Q: What chemical problem does this site pose for a nanobody?

A: The target is a DUF4911 domain-containing protein from Syntrophomonadaceae. The site spans helices and loops, mixing aromatic and aliphatic side chains with charged ones, so a binder has to cover greasy surface without leaving polar groups buried and unpaired. All structures and binding outcomes discussed here are computed, not measured.

Q: The target sequence is: MINITGEIYVKINPQNIDILTKFIEAYDNLGIVSTVDRSCGLVVIRGTVDTYPELMDILKNLPFEVEFQ

The starting nanobody, our first reference, is: QVQLVESGGGLVQAGDSLTLSCAASGRTSSLYTMGWFRQHPGKEREFVASIDLLIDFTYYADSVKGRFTISRDDVKNMVYLQMNSLKPEDTAVYYCAAVDKRLFPVKAEKYSYWGQGTQVTVSS

With each chain numbered sequentially, not by an antibody scheme, how do they meet?

A: The binder's CDR2 lies against the target's Ile19, Lys22, Phe23, Ala26 and Tyr27 and reaches Pro63. CDR3 covers a stretch including Leu30, Asp57, Ile58, Asn61 and Pro63, while Tyr32 in CDR1 rests on the target's Tyr27. Every substitution is in the binder.

Q: What comes of valine in place of Ile55, lysine in place of Arg102 and tyrosine in place of Pro105?

A: A large predicted loss. In the reference, Ile55 touches the target's Lys22 and Phe23, Arg102 lies along Tyr27, Leu30 and Ile58, and Pro105 only grazes Asn61. The variant has no reliable pose, and the blame cannot be divided.

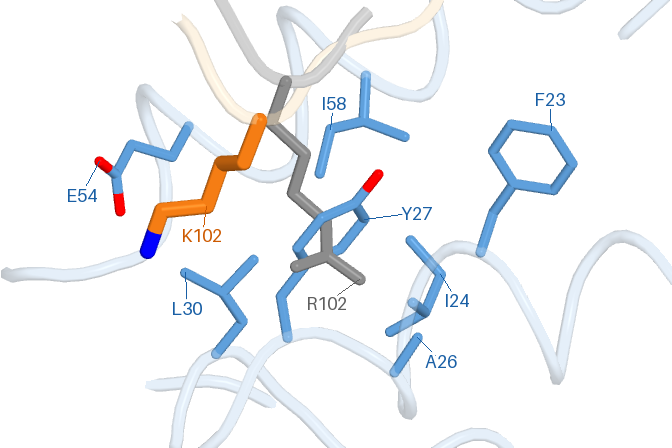
Lysine in place of Arg102 near Tyr27, Leu30 and Ile58, with old side chains gray, new ones orange and target residues blue. Throughout, dashed lines are the polar contacts of just the one model drawn; only those that persist from model to model count as bonds in the text.

Q: And tyrosine in place of Arg102?

A: That is predicted to improve binding, and the design becomes the reference. Tyrosine keeps arginine's contacts with the target's Tyr27, Leu30 and Ile58, adds packing against Phe23, and hydrogen-bonds to the Phe23 backbone. A ring with a polar tip probably suits this largely hydrophobic patch better than a flexible, charged chain.

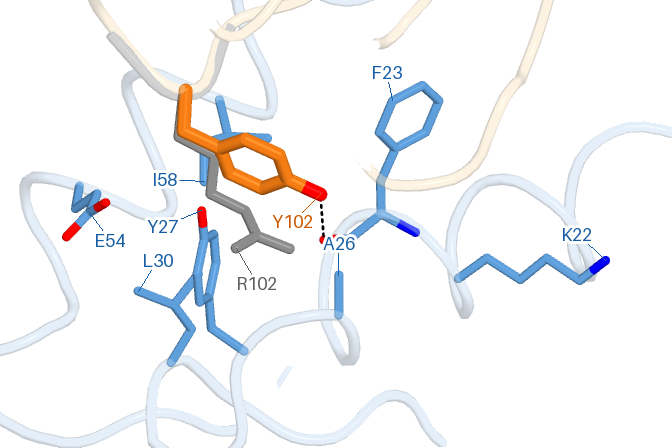
Tyrosine in place of Arg102, with the target's Phe23, Tyr27, Leu30 and Ile58.

Q: How about tryptophan in place of Phe57, alanine in place of Tyr102 and phenylalanine in place of Leu103?

A: This is a far poorer predicted binder, with no dependable pose. Phe57 normally covers the target's Ile19 and Phe23, and Leu103 meets Asp57, Ile58 and Asn61. Alanine cannot supply Tyr102's ring or side-chain hydrogen bond, a plausible cause, though not an isolated one.

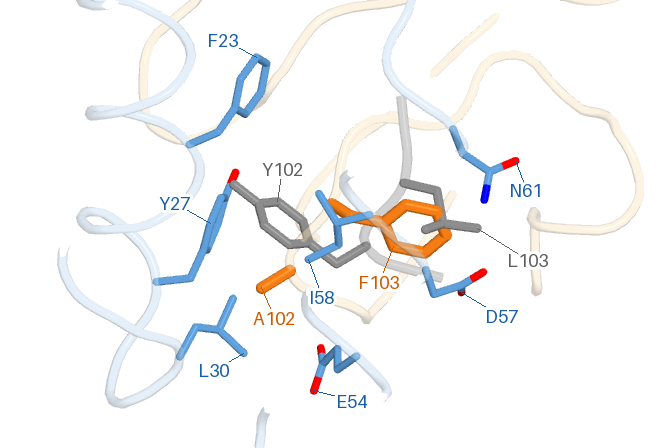
Alanine in place of Tyr102 and phenylalanine in place of Leu103, near the target's Phe23, Tyr27 and Ile58.

Q: What about alanine in place of Ile55, leucine in place of Phe104 and glutamate in place of Lys110?

A: Predicted binding falls sharply, and no convincing complex emerges. The design trims Ile55 beside the target's Lys22 and Phe23, removes the Phe104 ring from Phe23 and Pro63, and reverses a charge at the fringe near Asn61. Any of these might contribute.

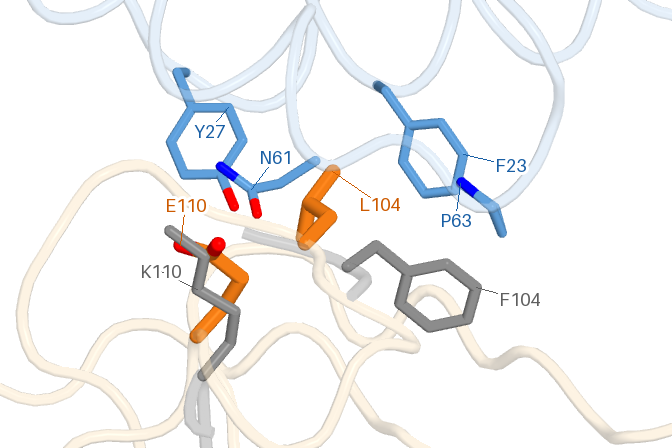
Leucine in place of Phe104 and glutamate in place of Lys110, with the target's Phe23, Asn61 and Pro63.

Q: What does alanine in place of Leu103 do?

A: It is predicted to impair binding severely, leaving the pose uncertain. Leucine fits against the target's Asp57, Ile58 and Asn61. A methyl group presumably cannot fill that space, which suggests that even polar residues offer carbon surface worth covering.

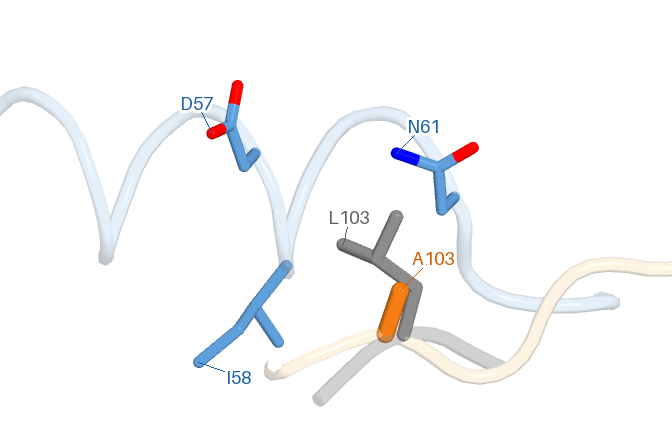
Alanine in place of Leu103, facing the target's Asp57, Ile58 and Asn61.

Q: And phenylalanine in place of Ile55?

A: The predicted loss is large. Isoleucine nestles against the target's Lys22 and Phe23, whereas the variant finds no trustworthy placement. Both side chains are hydrophobic, so shape is the likely issue: a long, rigid ring may not fit where a compact branch does.

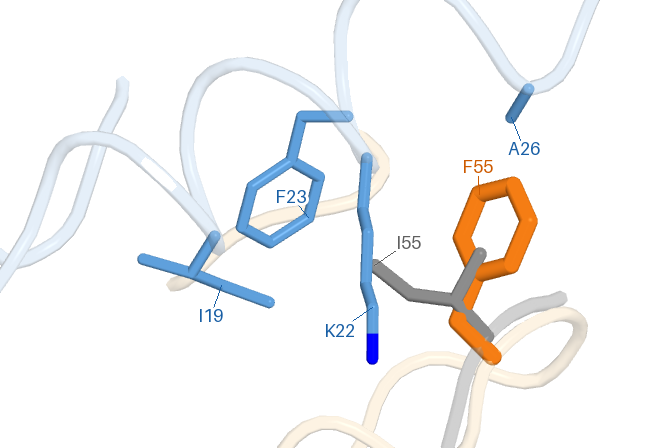
Phenylalanine in place of Ile55, laid onto the earlier pose beside the target's Lys22 and Phe23.

Q: How does histidine in place of Phe104 fare?

A: Predicted binding is essentially unchanged, so the reference stays. Histidine lies against the target's Phe23 and Pro63 as phenylalanine does, and the backbone-to-backbone hydrogen bond with Asn61 survives. A smaller, more polar ring apparently serves here too.

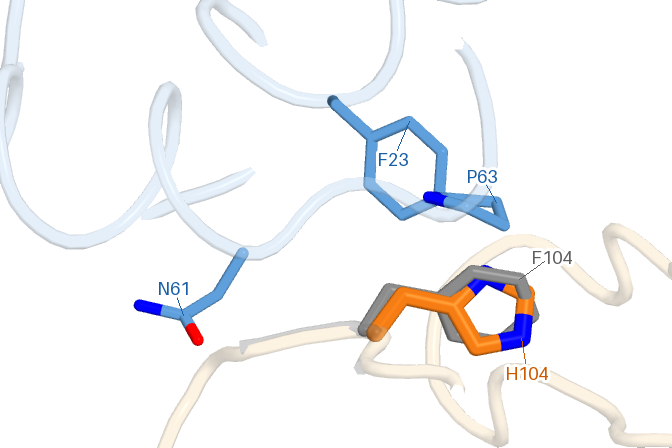
Histidine in place of Phe104, with the target's Phe23, Asn61 and Pro63.

Q: What follows from leucine in place of Phe57, arginine in place of Tyr102 and valine in place of Leu103?

A: The design is a poorer predicted binder. Arg102 still hydrogen-bonds to the target's Phe23 backbone but leaves Leu30 and Ile58, and Val103 also falls short of Ile58. Leu57 adds Lys22, while the binder's Ile55 slides from Phe23 to Ala26 and Lys110 hydrogen-bonds to Asn61. The lost hydrophobic packing may outweigh the additions.

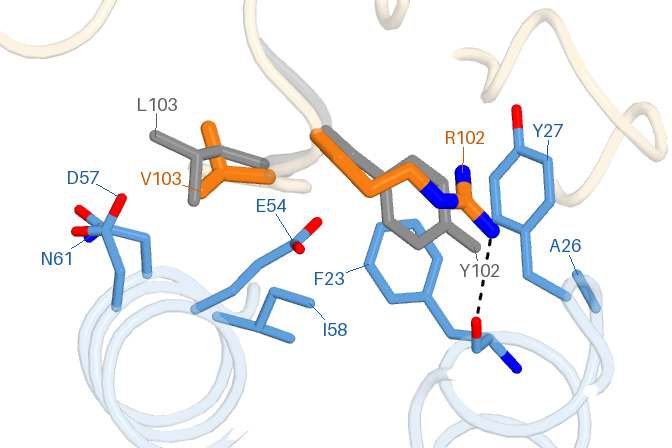
Arginine in place of Tyr102 and valine in place of Leu103, near the target's Phe23, Tyr27, Asp57 and Ile58.

Q: Consider alanine in place of Tyr32, leucine in place of Tyr102 and leucine in place of Lys110.

A: Together they are predicted to impair binding greatly, with no credible pose. Both tyrosines touch the target's Tyr27 in the reference, so losing their rings may leave it poorly covered. Lys110 only brushes Asn61, but its share is unknown.

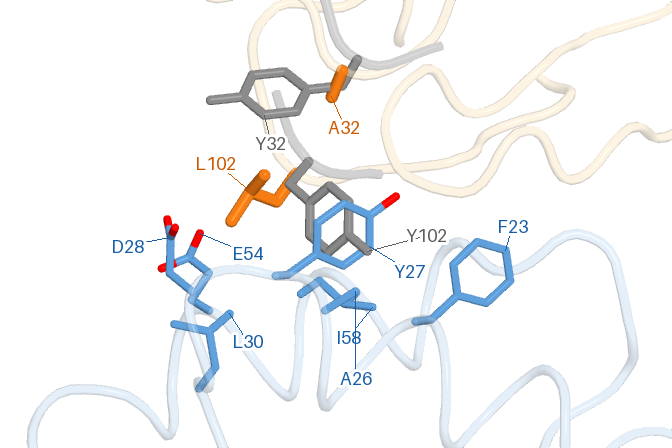
Leucine in place of Tyr102 and alanine in place of Tyr32, around the target's Phe23, Tyr27 and Leu30.

Q: What about arginine in place of Tyr59?

A: It brings a large predicted loss and an unresolved pose. Tyrosine rests on the target's Pro63 and hydrogen-bonds to its backbone. Arginine can donate hydrogen bonds too, but probably cannot reproduce a rigid ring that covers proline while positioning a hydroxyl.

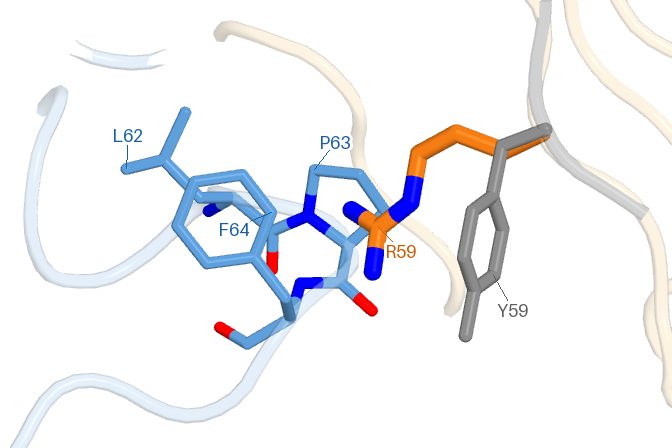
Arginine in place of Tyr59, laid onto the earlier pose by the target's Leu62, Pro63 and Phe64.

Q: How about methionine in place of Asp52, valine in place of Leu54 and tryptophan in place of Phe57?

A: This is a better predicted binder, and all three substitutions carry into the new reference. Trp57 keeps the target's Ile19 and Phe23 and extends to Leu62, Pro63 and Phe64. Met52 replaces a charge against Phe23 with a nonpolar chain. Val54 gives up leucine's contacts with Ala26 and Tyr27, while the binder's Tyr32 gains a hydrogen bond to Tyr27. Broader hydrophobic coverage is a reasonable explanation, but no substitution earns the credit alone.

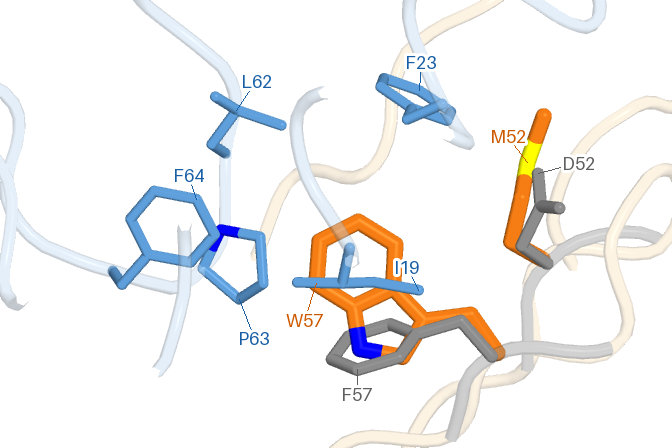
Tryptophan in place of Phe57 and methionine in place of Asp52, with the target's Ile19, Phe23, Leu62, Pro63 and Phe64.

Q: And phenylalanine in place of Tyr32, phenylalanine in place of Tyr102 and aspartate in place of Pro105?

A: Predicted binding drops steeply, and no pose is well supported. Removing the hydroxyls would forfeit hydrogen bonds to the target's Tyr27 and the Phe23 backbone. Yet Pro105, though scarcely touching Asn61, may shape CDR3, so the hydroxyls are not the only suspects.

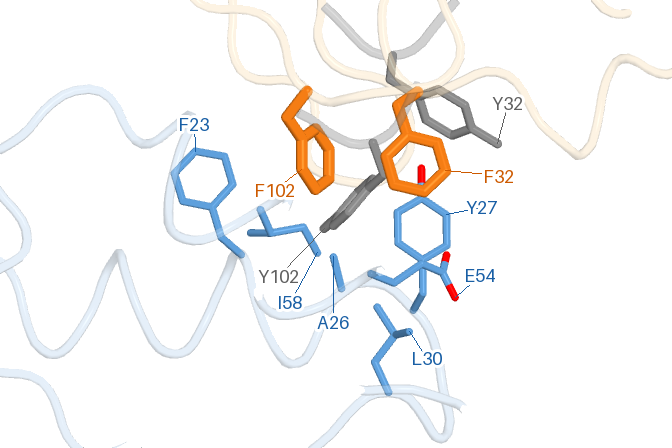
Phenylalanine in place of both Tyr102 and Tyr32, near the target's Phe23 and Tyr27.

Q: What does arginine in place of Tyr102 do on its own in this reference?

A: It is predicted to impair binding. Arginine stays on the target's Tyr27 and forms a salt bridge with Glu54, but loses both the packing and the backbone hydrogen bond at Phe23. The binder's Val54 now touches Tyr27, while Tyr32 loses its hydrogen bond there. The charge pair seems a poor trade for tyrosine's fit.

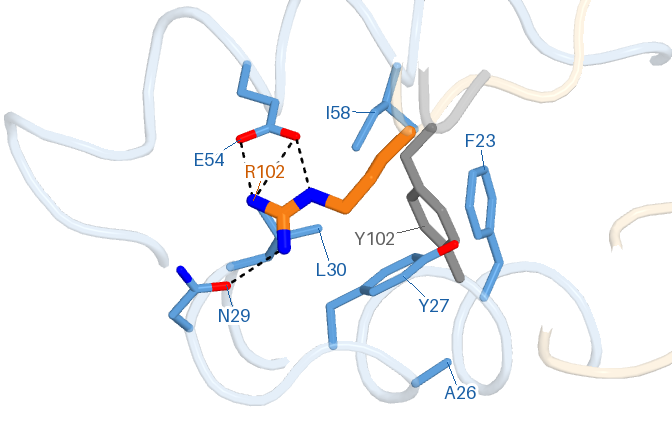
Arginine in place of Tyr102, with the target's Phe23, Tyr27 and Glu54.

Q: And leucine in place of Phe104 by itself?

A: The result is a predicted loss. Leucine touches the target's Phe23, Leu62 and Pro63, but the backbone hydrogen bond to Asn61 disappears. The binder's Tyr102 picks up Leu30, while Trp57 lets go of Phe64. Since histidine is tolerated, a flat ring may matter more here than greasiness.

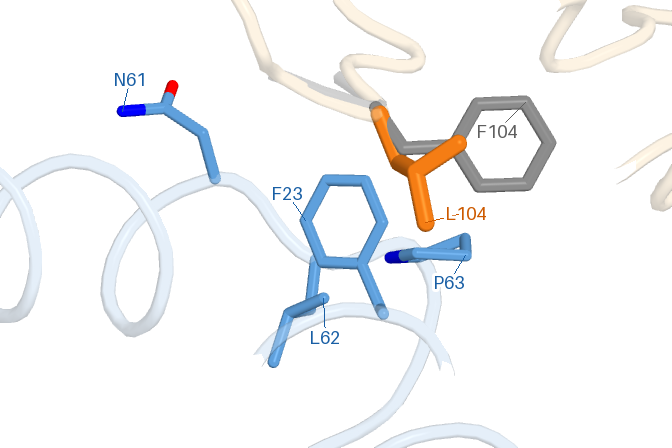
Leucine in place of Phe104, among the target's Phe23, Asn61, Leu62 and Pro63.

Q: What of tyrosine in place of Ile55, leucine in place of Phe104 and glycine in place of Lys110?

A: That makes a much poorer predicted binder. Tyr55 leaves the target's Lys22 and Phe23 for Ala26, hydrogen-bonding to its backbone. The binder's Trp57 shifts toward Lys22 and loses Ile19, Pro63 and Phe64. Leu104 keeps the Asn61 backbone bond this time and Tyr102 gains Leu30, but Gly110 hardly reaches Asn61. A ring at 55 may disturb CDR2, consistent with the phenylalanine design, although the effects are mixed.

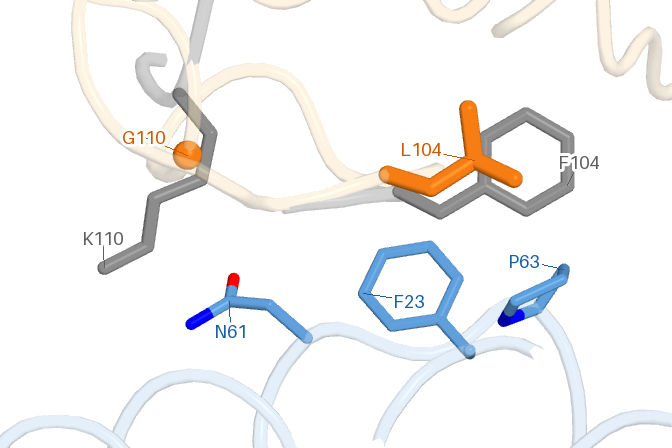
Leucine in place of Phe104 and glycine in place of Lys110, near the target's Phe23, Asn61 and Pro63.

Q: How does lysine in place of Leu53 fare?

A: It gives a predicted gain and becomes the reference. Neither side chain at this CDR2 position makes lasting contact with the target, so the contacts do not explain the result.

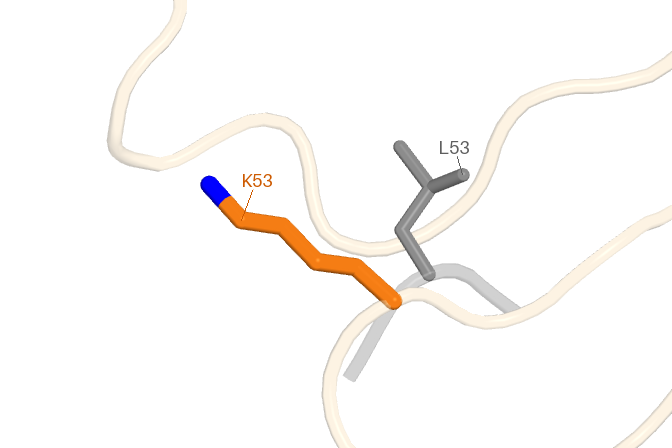
Lysine in place of Leu53, with no target residue close enough to be drawn.

Q: And alanine in place of Val106?

A: Binding is predicted to suffer badly. Valine in CDR3 leans on the target's Pro63, whereas alanine makes no persistent contact. The branch probably helps enclose the proline alongside the binder's Trp57, Tyr59 and Phe104.

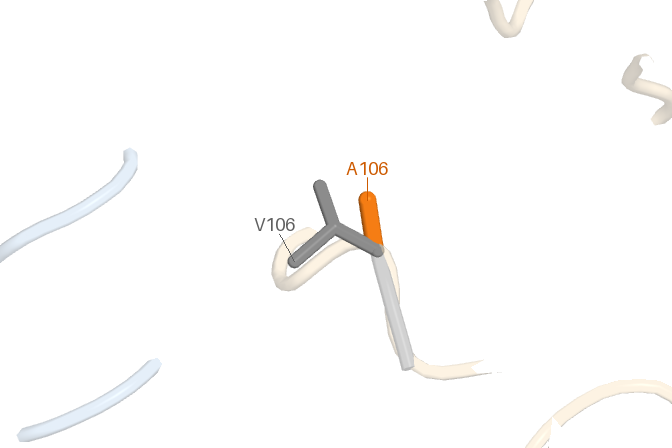
Alanine in place of Val106, with the old binder laid onto the new pose and no target residue near enough to draw.

Q: Which design is best overall?

A: The one carrying Met52, Lys53, Val54, Trp57 and Tyr102. It is a far better predicted binder than the start, with a confidently modelled interface that also includes a salt bridge from its Lys101 to the target's Asp57.

Its sequence is: QVQLVESGGGLVQAGDSLTLSCAASGRTSSLYTMGWFRQHPGKEREFVASIMKVIDWTYYADSVKGRFTISRDDVKNMVYLQMNSLKPEDTAVYYCAAVDKYLFPVKAEKYSYWGQGTQVTVSS

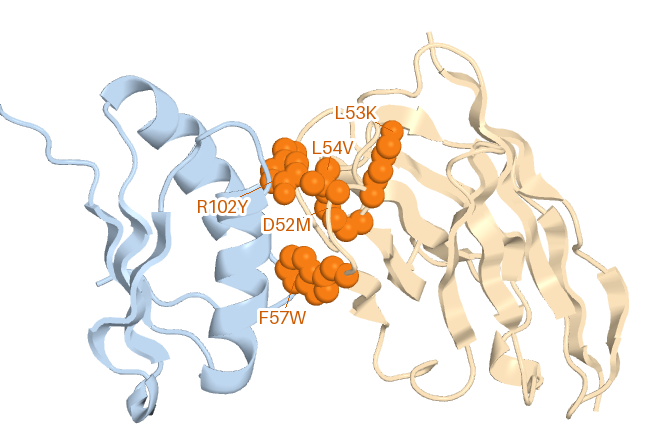
The whole final complex, with the target pale blue, the binder pale orange and side chains that differ from the start as orange spheres.

Q: What does this target want from a binder?

A: The predictions favor shaped hydrophobic coverage of the target's Phe23, Tyr27 and Pro63, supported by hydrogen bonds to its backbone. On the binder, that means tyrosines at 102 and 59, a compact branched isoleucine at 55, leucine at 103, valine at 106 and a flat ring at 104. Methionine at 52 and tryptophan at 57 are favored as a set with valine at 54, and lysine at 53 helps for unexplained reasons. Tyr32 covers Tyr27, though it is never varied alone.

The predictions argue against arginine at 59 or 102, a bulky ring at 55, leucine at 104, and alanine at 103 or 106. A new salt bridge or hydrogen bond does not appear to compensate for disrupted packing.